# Nanobody mutations against a Tepidiforma biotin carboxyl carrier protein

The target is the 3-methylcrotonyl-CoA carboxylase alpha subunit/acetyl-CoA carboxylase biotin carboxyl carrier protein from Tepidiforma, possibly a single domain of it.

Target sequence: MPNELHSPMTGTIKEVLTRPGDHIEPGRELFVVESMKMELPIEAEVAGTVAEVLVSAGERVEQGQPLLRLA

Starting nanobody, numbered sequentially along the chain: EVQLVESGGGLVQPGGSLRLSCAASGRTFSDLAFAWYRQAPGKGRELVAGIFSETDAEYADSVKGRFTISRDNAKNTLYLQMNSLRPEDTAVYYCVALEARRDGDLPVAPSASSYWGQGTLVTVSS

Structure prediction before any mutation:
């Protein structure tokens, strides 16, 4: 059972908008990815508490790469 | 406020072509950048192409060379010309406006929780 949020696309993390211990709800912006000359917000799809943030601003990520883990 | 309506979808055979249209209402069309997204059954939305001026466009690798995004500012209309269609291009296609940024910042795509229009269905099947 995945308890992870995965990147929907390849790109570069522009912003990390959450941290371990945060309560999140569907629709909360958690990351901004830069791709194809655009900034794309990545939102929570489920409610939960963030256990770990697996990436940092400036890091290149691939489609499907885990970005955070829920408790 | 800009309102966008997609049209032009349909059923085509592999190798075929379609042109999608995205009609905008409002006075700000020429000031905006736009993008096309698609959503295949059971999958998330995928960015397909963006257009930042009449001559400045970007494409996802999966469609590069086959799809062309364009705009007609006189008609407030965005287009997606889709050639050499493949079954994996089957999806509902959505057009969106991007928020312009100052000082060279990149435009911002709408969030997944924003209202996305009805879209237009493209089915590629033999």
């Amino acid at each position: 059972m995945p308890n992870e949020l995965h990147s929907p696309m390849t790109g570069t993390i522009k912003e990390v908008l959450t941290r371990p211990g945060d309560h999140i709800e569907p629709g909360r912006e958690l990351f901004v990815v830069e791709s194809m000359k655009m900034e794309l917000p990545i939102e929570a799809e489920v409610a939960g508490t963030v256990a770990e943030v697996l990436v940092s601003a400036g890091e290149r990520v691939e489609q499907g790469q885990p970005l955070l883990r829920l408790a | 406020e800009v309102q966008l309506v997609e049209s032009g979808g349909g059923l085509v055979q592999p190798g075929g072509s379609l042109r999608l249209s995205c009609a905008a209402s409002g006075r700000t069309f020429s000031d905006l950048a736009f993008a096309w997204y698609r959503q295949a059954p059971g999958k998330g939305r995928e960015l397909v192409a963006g257009i930042f001026s009449e001559t400045d466009a970007e494409y996802a690798d999966s469609v590069k060379g086959r799809f062309t995004i364009s705009r007609d500012n006189a008609k407030n209309t965005l287009y997606l010309q889709m050639n050499s269609l493949r079954p994996e291009d089957t999806a509902v296609y959505y057009c969106v406006a991007l928020e312009a940024r100052r000082d060279g910042d990149l435009p911002v795509a709408p969030s997944a929780s924003s209202y996305w229009g009805q879209g237009t269905l493209v089915t590629v099947s033999s």

Every structure here is computed, so read each effect on binding as a prediction rather than a measurement.

## S111V+S113Y

Replacing two CDR3 serines with valine and tyrosine has a negative predicted effect relative to the starting design, our initial baseline. Both serines hydrogen-bond to target E43, a job that suits a small hydroxyl side chain. Valine has no hydroxyl, and tyrosine holds its own much farther out. The variant cannot be placed confidently on the target, so losing those bonds is only a plausible explanation.

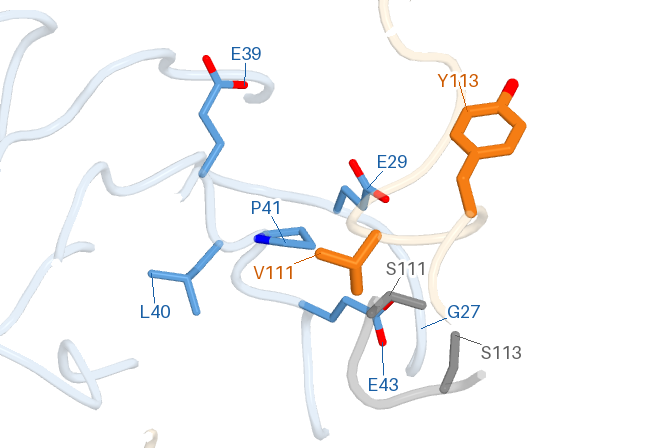
S111V+S113Y laid onto the baseline pose near target E29, P41 and E43, with old side chains gray, new ones orange and target residues blue. Throughout, dashed lines are the polar contacts of just the one model drawn; the discussion ignores those that don't recur across predictions.

## A33I

A33I in CDR1 leaves predicted affinity about level, and the baseline stays. Alanine makes no steady contact, while the larger isoleucine just grazes target M38. Binder E46 gains packing against target Q63, and binder L47 gains a backbone hydrogen bond to target P8 but leaves M38. The salt bridges from binder D56 to target K37 and binder R101 to target E39 also go, so gains and losses may cancel.

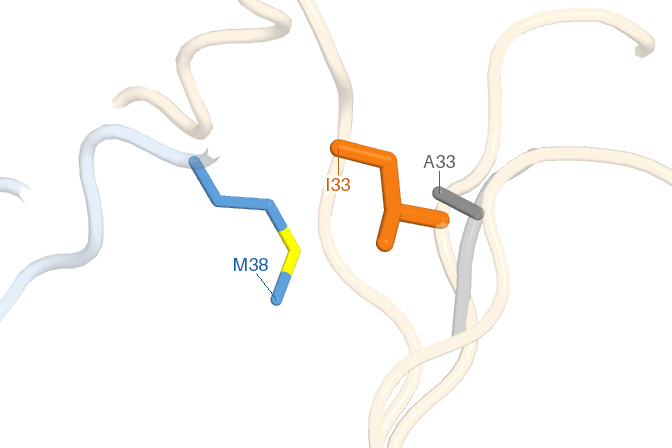
A33I beside target M38, with the old binder laid onto the new pose.

## Y59F+L106S

Pairing Y59F in CDR2 with L106S in CDR3 comes out behind in the prediction. Binder Y59 only brushes target M36, whereas binder L106 rests against target E34, K37, M38 and E39. Serine would surrender most of that packing surface, which makes it a reasonable suspect. There is no reliable pose to check, however, and the two mutations are not separated here.

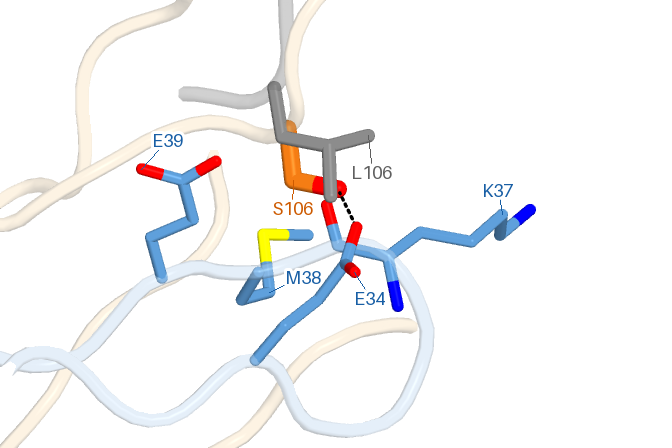
L106S with target E34, K37, M38 and E39.

## G50D+F52R

Predicted affinity falls with G50D+F52R, both in CDR2. Binder G50 lies at the edge of target M36 and M38, and the ring of binder F52 covers target K37 and M38. Putting two charges against this methionine-rich surface is probably costly, and there may be little room for a side chain at position 50. With no trustworthy pose, both ideas remain inferences.

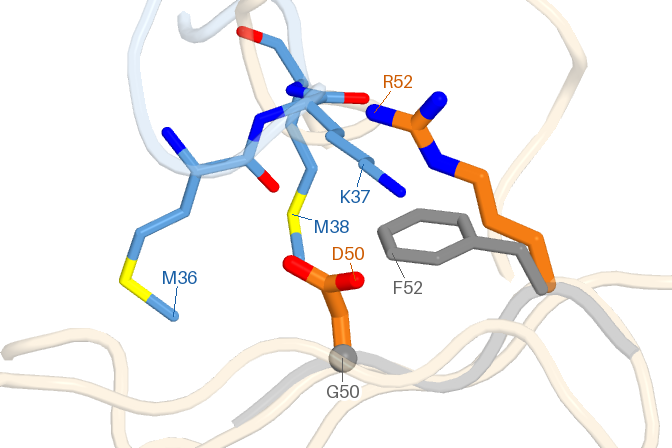
G50D+F52R laid onto the baseline pose beside target M36, K37 and M38.

## R101N

The CDR3 mutation R101N makes essentially no difference to the prediction and is not kept. Arginine's salt bridge to target E39 gives way to a hydrogen bond and packing from asparagine. Binder A112 gains a backbone hydrogen bond to target E43, while binder L106 loses contact with target M38. A neutral polar group seems able to stand in for the charge.

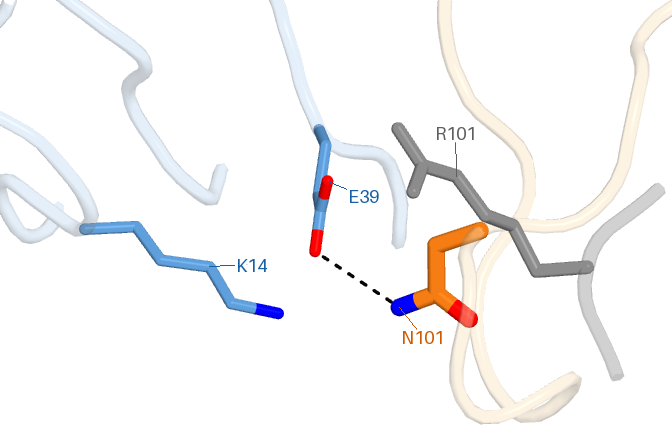
R101N with target K14 and E39.

## Y59F+S113R

For Y59F in CDR2 together with S113R in CDR3, the predicted effect is negative. Arginine might look like a natural partner for target E43, but binder S113 already hydrogen-bonds to it through both backbone and side chain, and a long replacement may not fit that geometry. Binder Y59 has only a glancing contact with target M36. No dependable pose emerges, and neither mutation can be blamed alone.

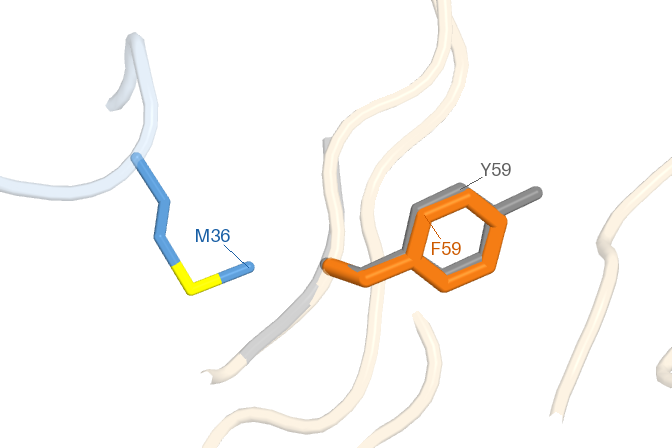
Y59F laid onto the baseline pose next to target M36.

## A33I+P107Y

A33I in CDR1 plus P107Y in CDR3 comes out ahead in the prediction and becomes the baseline. Binder I33 again grazes target M38. Position 107 keeps its backbone hydrogen bond to target E39 and adds one to target K37. Proline lacks a backbone NH, so replacing it may let the loop pair more fully with the target's main chain. Since A33I alone is neutral, P107Y appears responsible, by itself or in combination.

Contacts also shift elsewhere. Binder Y37, R45 and E46 now meet target P8, E45 and Q63, respectively. Binder L47 and L98 lose their packing against target M38, and binder R101 loses its salt bridge.

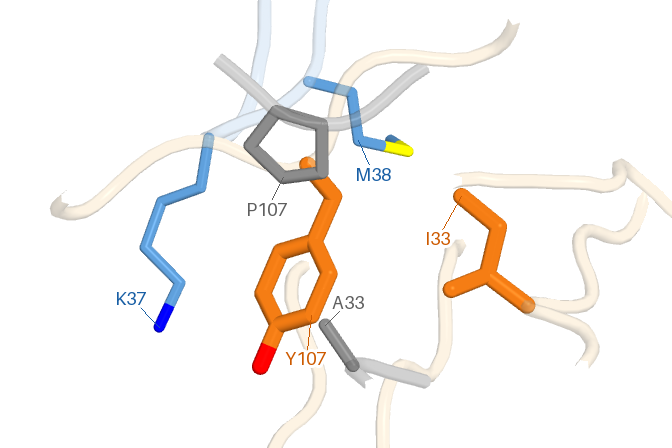
A33I+P107Y with target K37 and M38.

## Y59F

Predicted affinity rises with Y59F alone, so this CDR2 mutation joins the baseline. It removes only the ring hydroxyl, and both residues merely skim target M36. The one other change is the loss of a salt bridge between binder E58 and target K37, so the contacts do not explain the gain. The earlier pairs containing Y59F may have suffered from their other mutations, though the background differed.

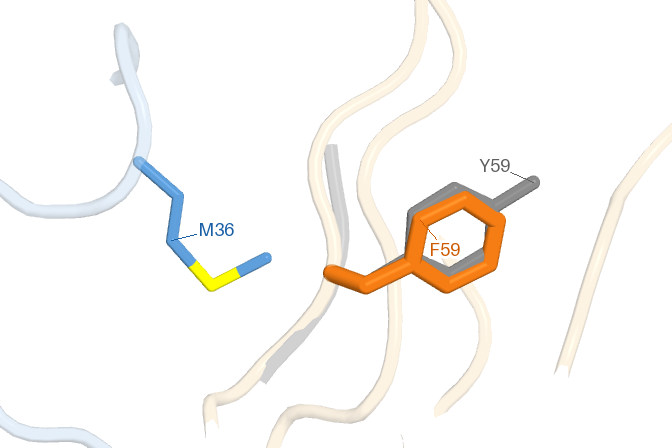
Y59F beside target M36.

## F59Y+V108T

Restoring the CDR2 tyrosine while making V108T in CDR3 has a strongly negative predicted effect. Binder V108 sits against target E39, but threonine, similar in shape and more polar, hardly reaches it. Position 59 still skims target M36. Binder I33, which packs against target M38 in the current baseline, loses that fit, and binder R45 leaves target E45, although binder L106 picks up E39. The reversion undoes a favorable change, so threonine's share of the loss is uncertain.

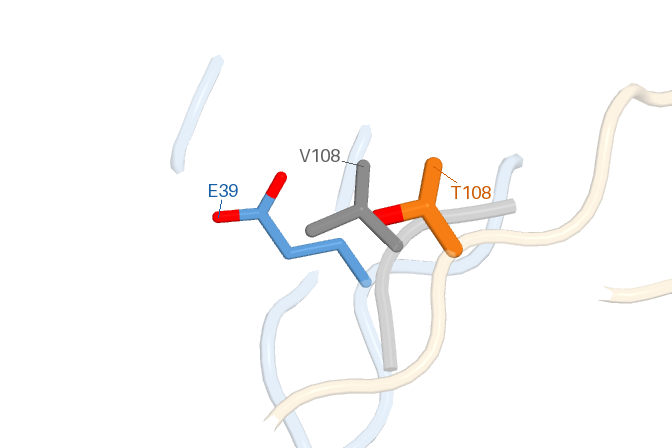
V108T beside target E39.

## I33V+S111L

With I33V in CDR1 and S111L in CDR3, predicted affinity falls. Valine is one carbon shorter than isoleucine and keeps only a light touch on target M38. In this baseline, binder S111 hydrogen-bonds to target E29; leucine retains the packing there but cannot make the bond. Either loss could contribute.

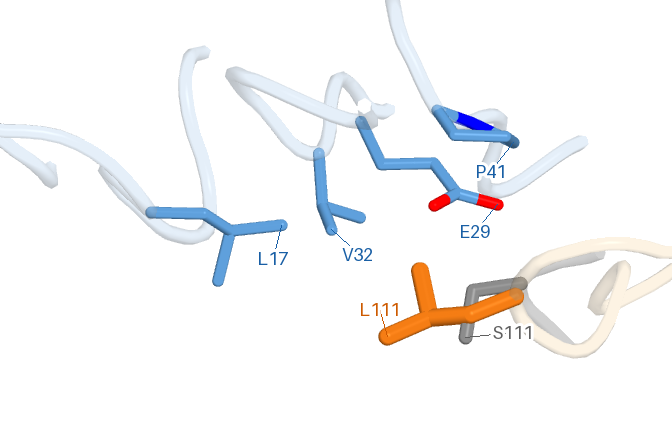
S111L with target L17, E29, V32 and P41.

## D105Q

D105Q in CDR3 comes out far behind in the prediction. The aspartate makes only marginal contact with target K37, and glutamine makes no steady contact at all. That small difference does not account for such a large drop. Aspartate might help shape the loop or attract the lysine from a distance, but both are conjecture.

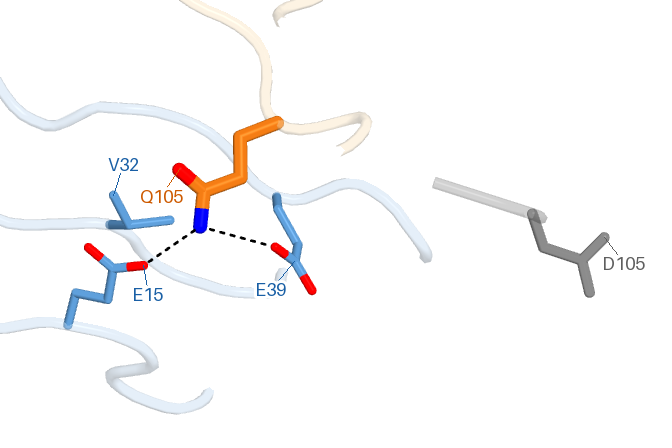
D105Q with target E15, V32 and E39, with the old binder laid onto the new pose.

## L106Y

Predicted affinity falls sharply when L106 in CDR3 becomes tyrosine. Both side chains lie against target E34 and K37, and tyrosine even adds a hydrogen bond to E34, so the contacts offer no explanation. The rigid ring may fit less comfortably than leucine. An extra hydrogen bond is not enough reason to expect a better design.

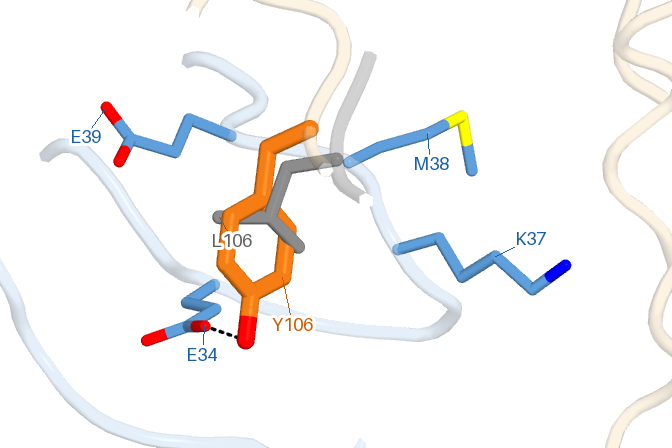
L106Y among target E34, K37, M38 and E39.

## F59Y+S111P

The predicted effect of F59Y in CDR2 with S111P in CDR3 is negative. Proline gives up serine's hydrogen bond to target E29 and most of the packing, and it also restricts the backbone. Position 59 remains on the fringe of target M36, and binder L106 gains contact with target E39. Losing the hydroxyl at 111 may matter, but the reversion could explain the result too.

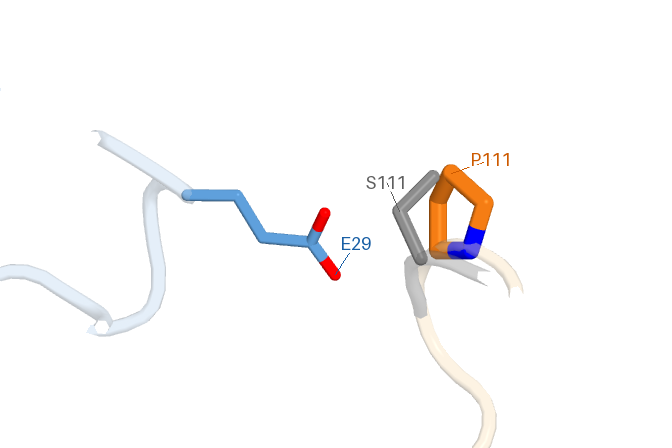
S111P beside target E29.

## L98R+D105L

The double CDR3 mutation L98R+D105L trails the baseline in the prediction. Arginine leans on target L40 as leucine does, position 105 still just brushes target K37, and binder S114 gains a hydrogen bond to target E43. Nothing there explains the decline. Possible costs are placing a charge beside the hydrophobic L40 and, as with D105Q, removing the aspartate.

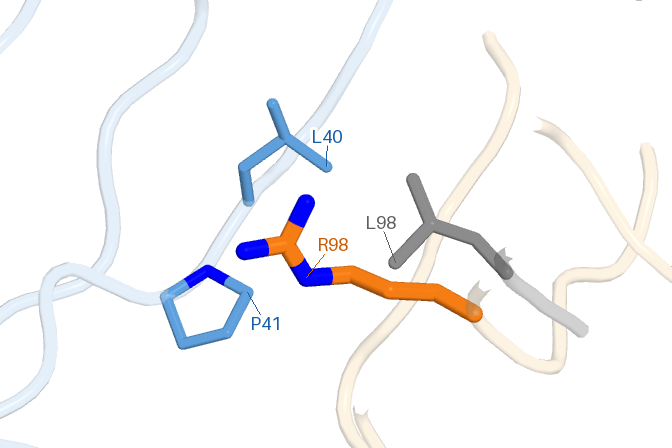
L98R with target L40 and P41.

## A109V

A109V in CDR3 has a positive predicted effect and is carried into the baseline. The backbone hydrogen bond to target E39 stays, and valine's two extra methyl groups settle against target L40 and P41. Binder R45 also gains a salt bridge to target E45, and binder A112 a backbone hydrogen bond to target E43. Valine is compact and favors extended backbones, so it probably adds hydrophobic contact without disturbing the pairing along this target strand.

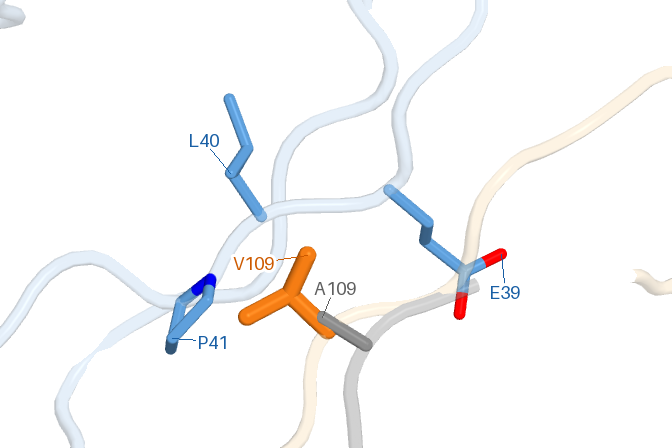
A109V with target E39, L40 and P41.

## V108N+A112Y

Combining V108N and A112Y in CDR3 makes predicted affinity fall steeply. In the baseline, binder V108 packs against target E39, and the backbone of binder A112 bonds to target E43. Asparagine makes the first site polar, while tyrosine may crowd the second. The variant's placement is too uncertain to show whether either contact survives.

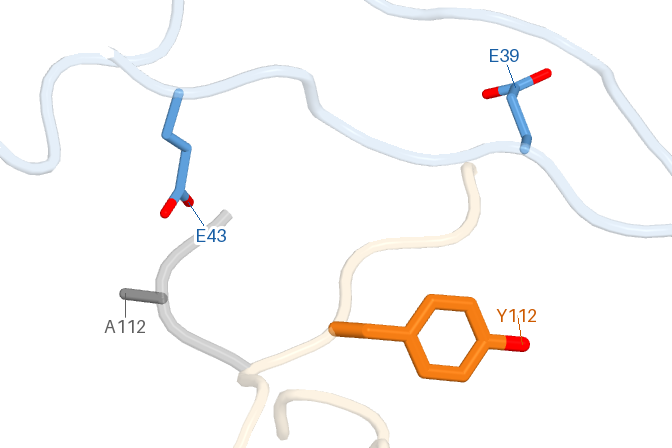
A112Y laid onto the baseline pose near target E39 and E43.

## V108K+V109Y

V108K+V109Y, at neighboring CDR3 positions, lands far behind in the prediction. Lysine still packs against target E39 but forms no salt bridge with it. Tyrosine keeps contact with target P41 while losing target L40 and the backbone bond to E39. Binder R45, L47 and A112 also lose their respective contacts with target E45, M38 and E43. The ring may be pushing the loop off the strand, though its effect is not isolated.

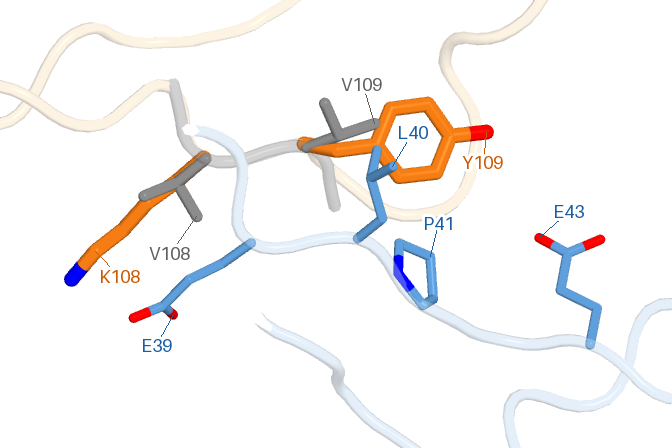
V108K+V109Y with target E39, L40, P41 and E43.

## V109M

For V109M in CDR3, the predicted effect is strongly negative. Locally, methionine preserves the backbone bond to target E39 and the packing against target L40 and P41, and it also reaches target M38. Yet the same contacts of binder R45, L47 and A112 disappear as in the previous variant. A longer side chain seems to gain local contact at the expense of the wider fit.

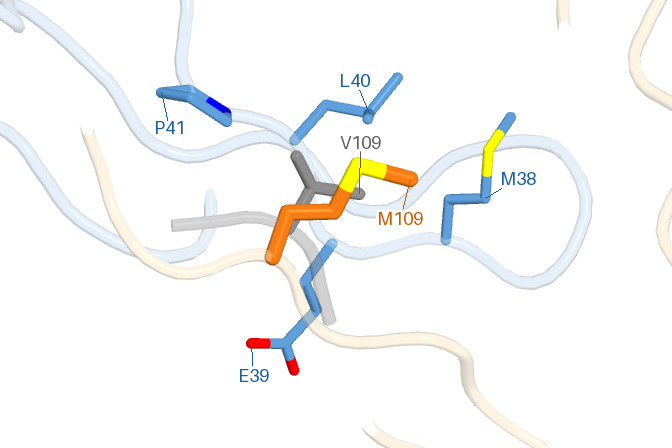
V109M with target M38, E39, L40 and P41.

## The best design and what the target favors

The best design is the start plus A33I+Y59F+P107Y+A109V. It comes out far ahead of the start in the prediction, with a confidently modeled interface.

Final sequence: EVQLVESGGGLVQPGGSLRLSCAASGRTFSDLIFAWYRQAPGKGRELVAGIFSETDAEFADSVKGRFTISRDNAKNTLYLQMNSLRPEDTAVYYCVALEARRDGDLYVVPSASSYWGQGTLVTVSS

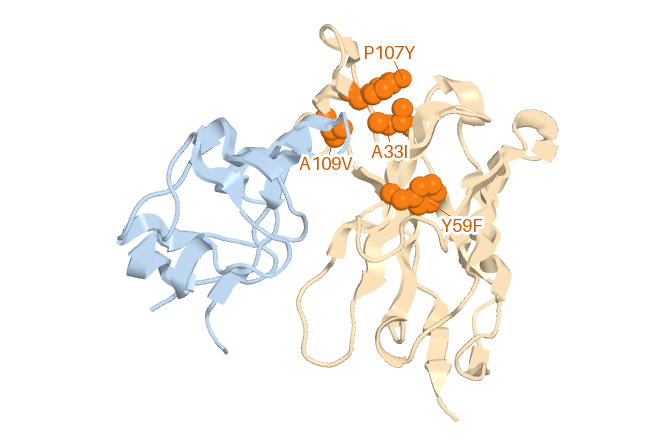
The whole final complex, with the target pale blue, the binder pale orange and side chains that differ from the start as orange spheres.

The predictions favor a CDR3 that pairs its backbone with target K37 and E39 through binder positions 107 and 109. That suggests a residue with a free backbone NH at 107. At 109, valine does better than both the smaller alanine and the longer methionine against target L40 and P41.

Around target M36, K37 and M38, the preferred design offers hydrophobic packing from binder I33, L47, F52 and L106, supported by packing from binder E58 and a salt bridge from binder D56. Framework R45 and E46 extend the interface to target E45 and Q63. The predictions also favor binder F59 and D105, despite their slight contacts.

The clearest things to avoid are glutamine at binder position 105, tyrosine at 106 and methionine at 109. Evidence from paired mutations is less direct, but it favors keeping valine at 108, keeping charges out of 50, 52 and 98, and leaving 111 to 113 small, with serine hydroxyls available near target E29 and E43.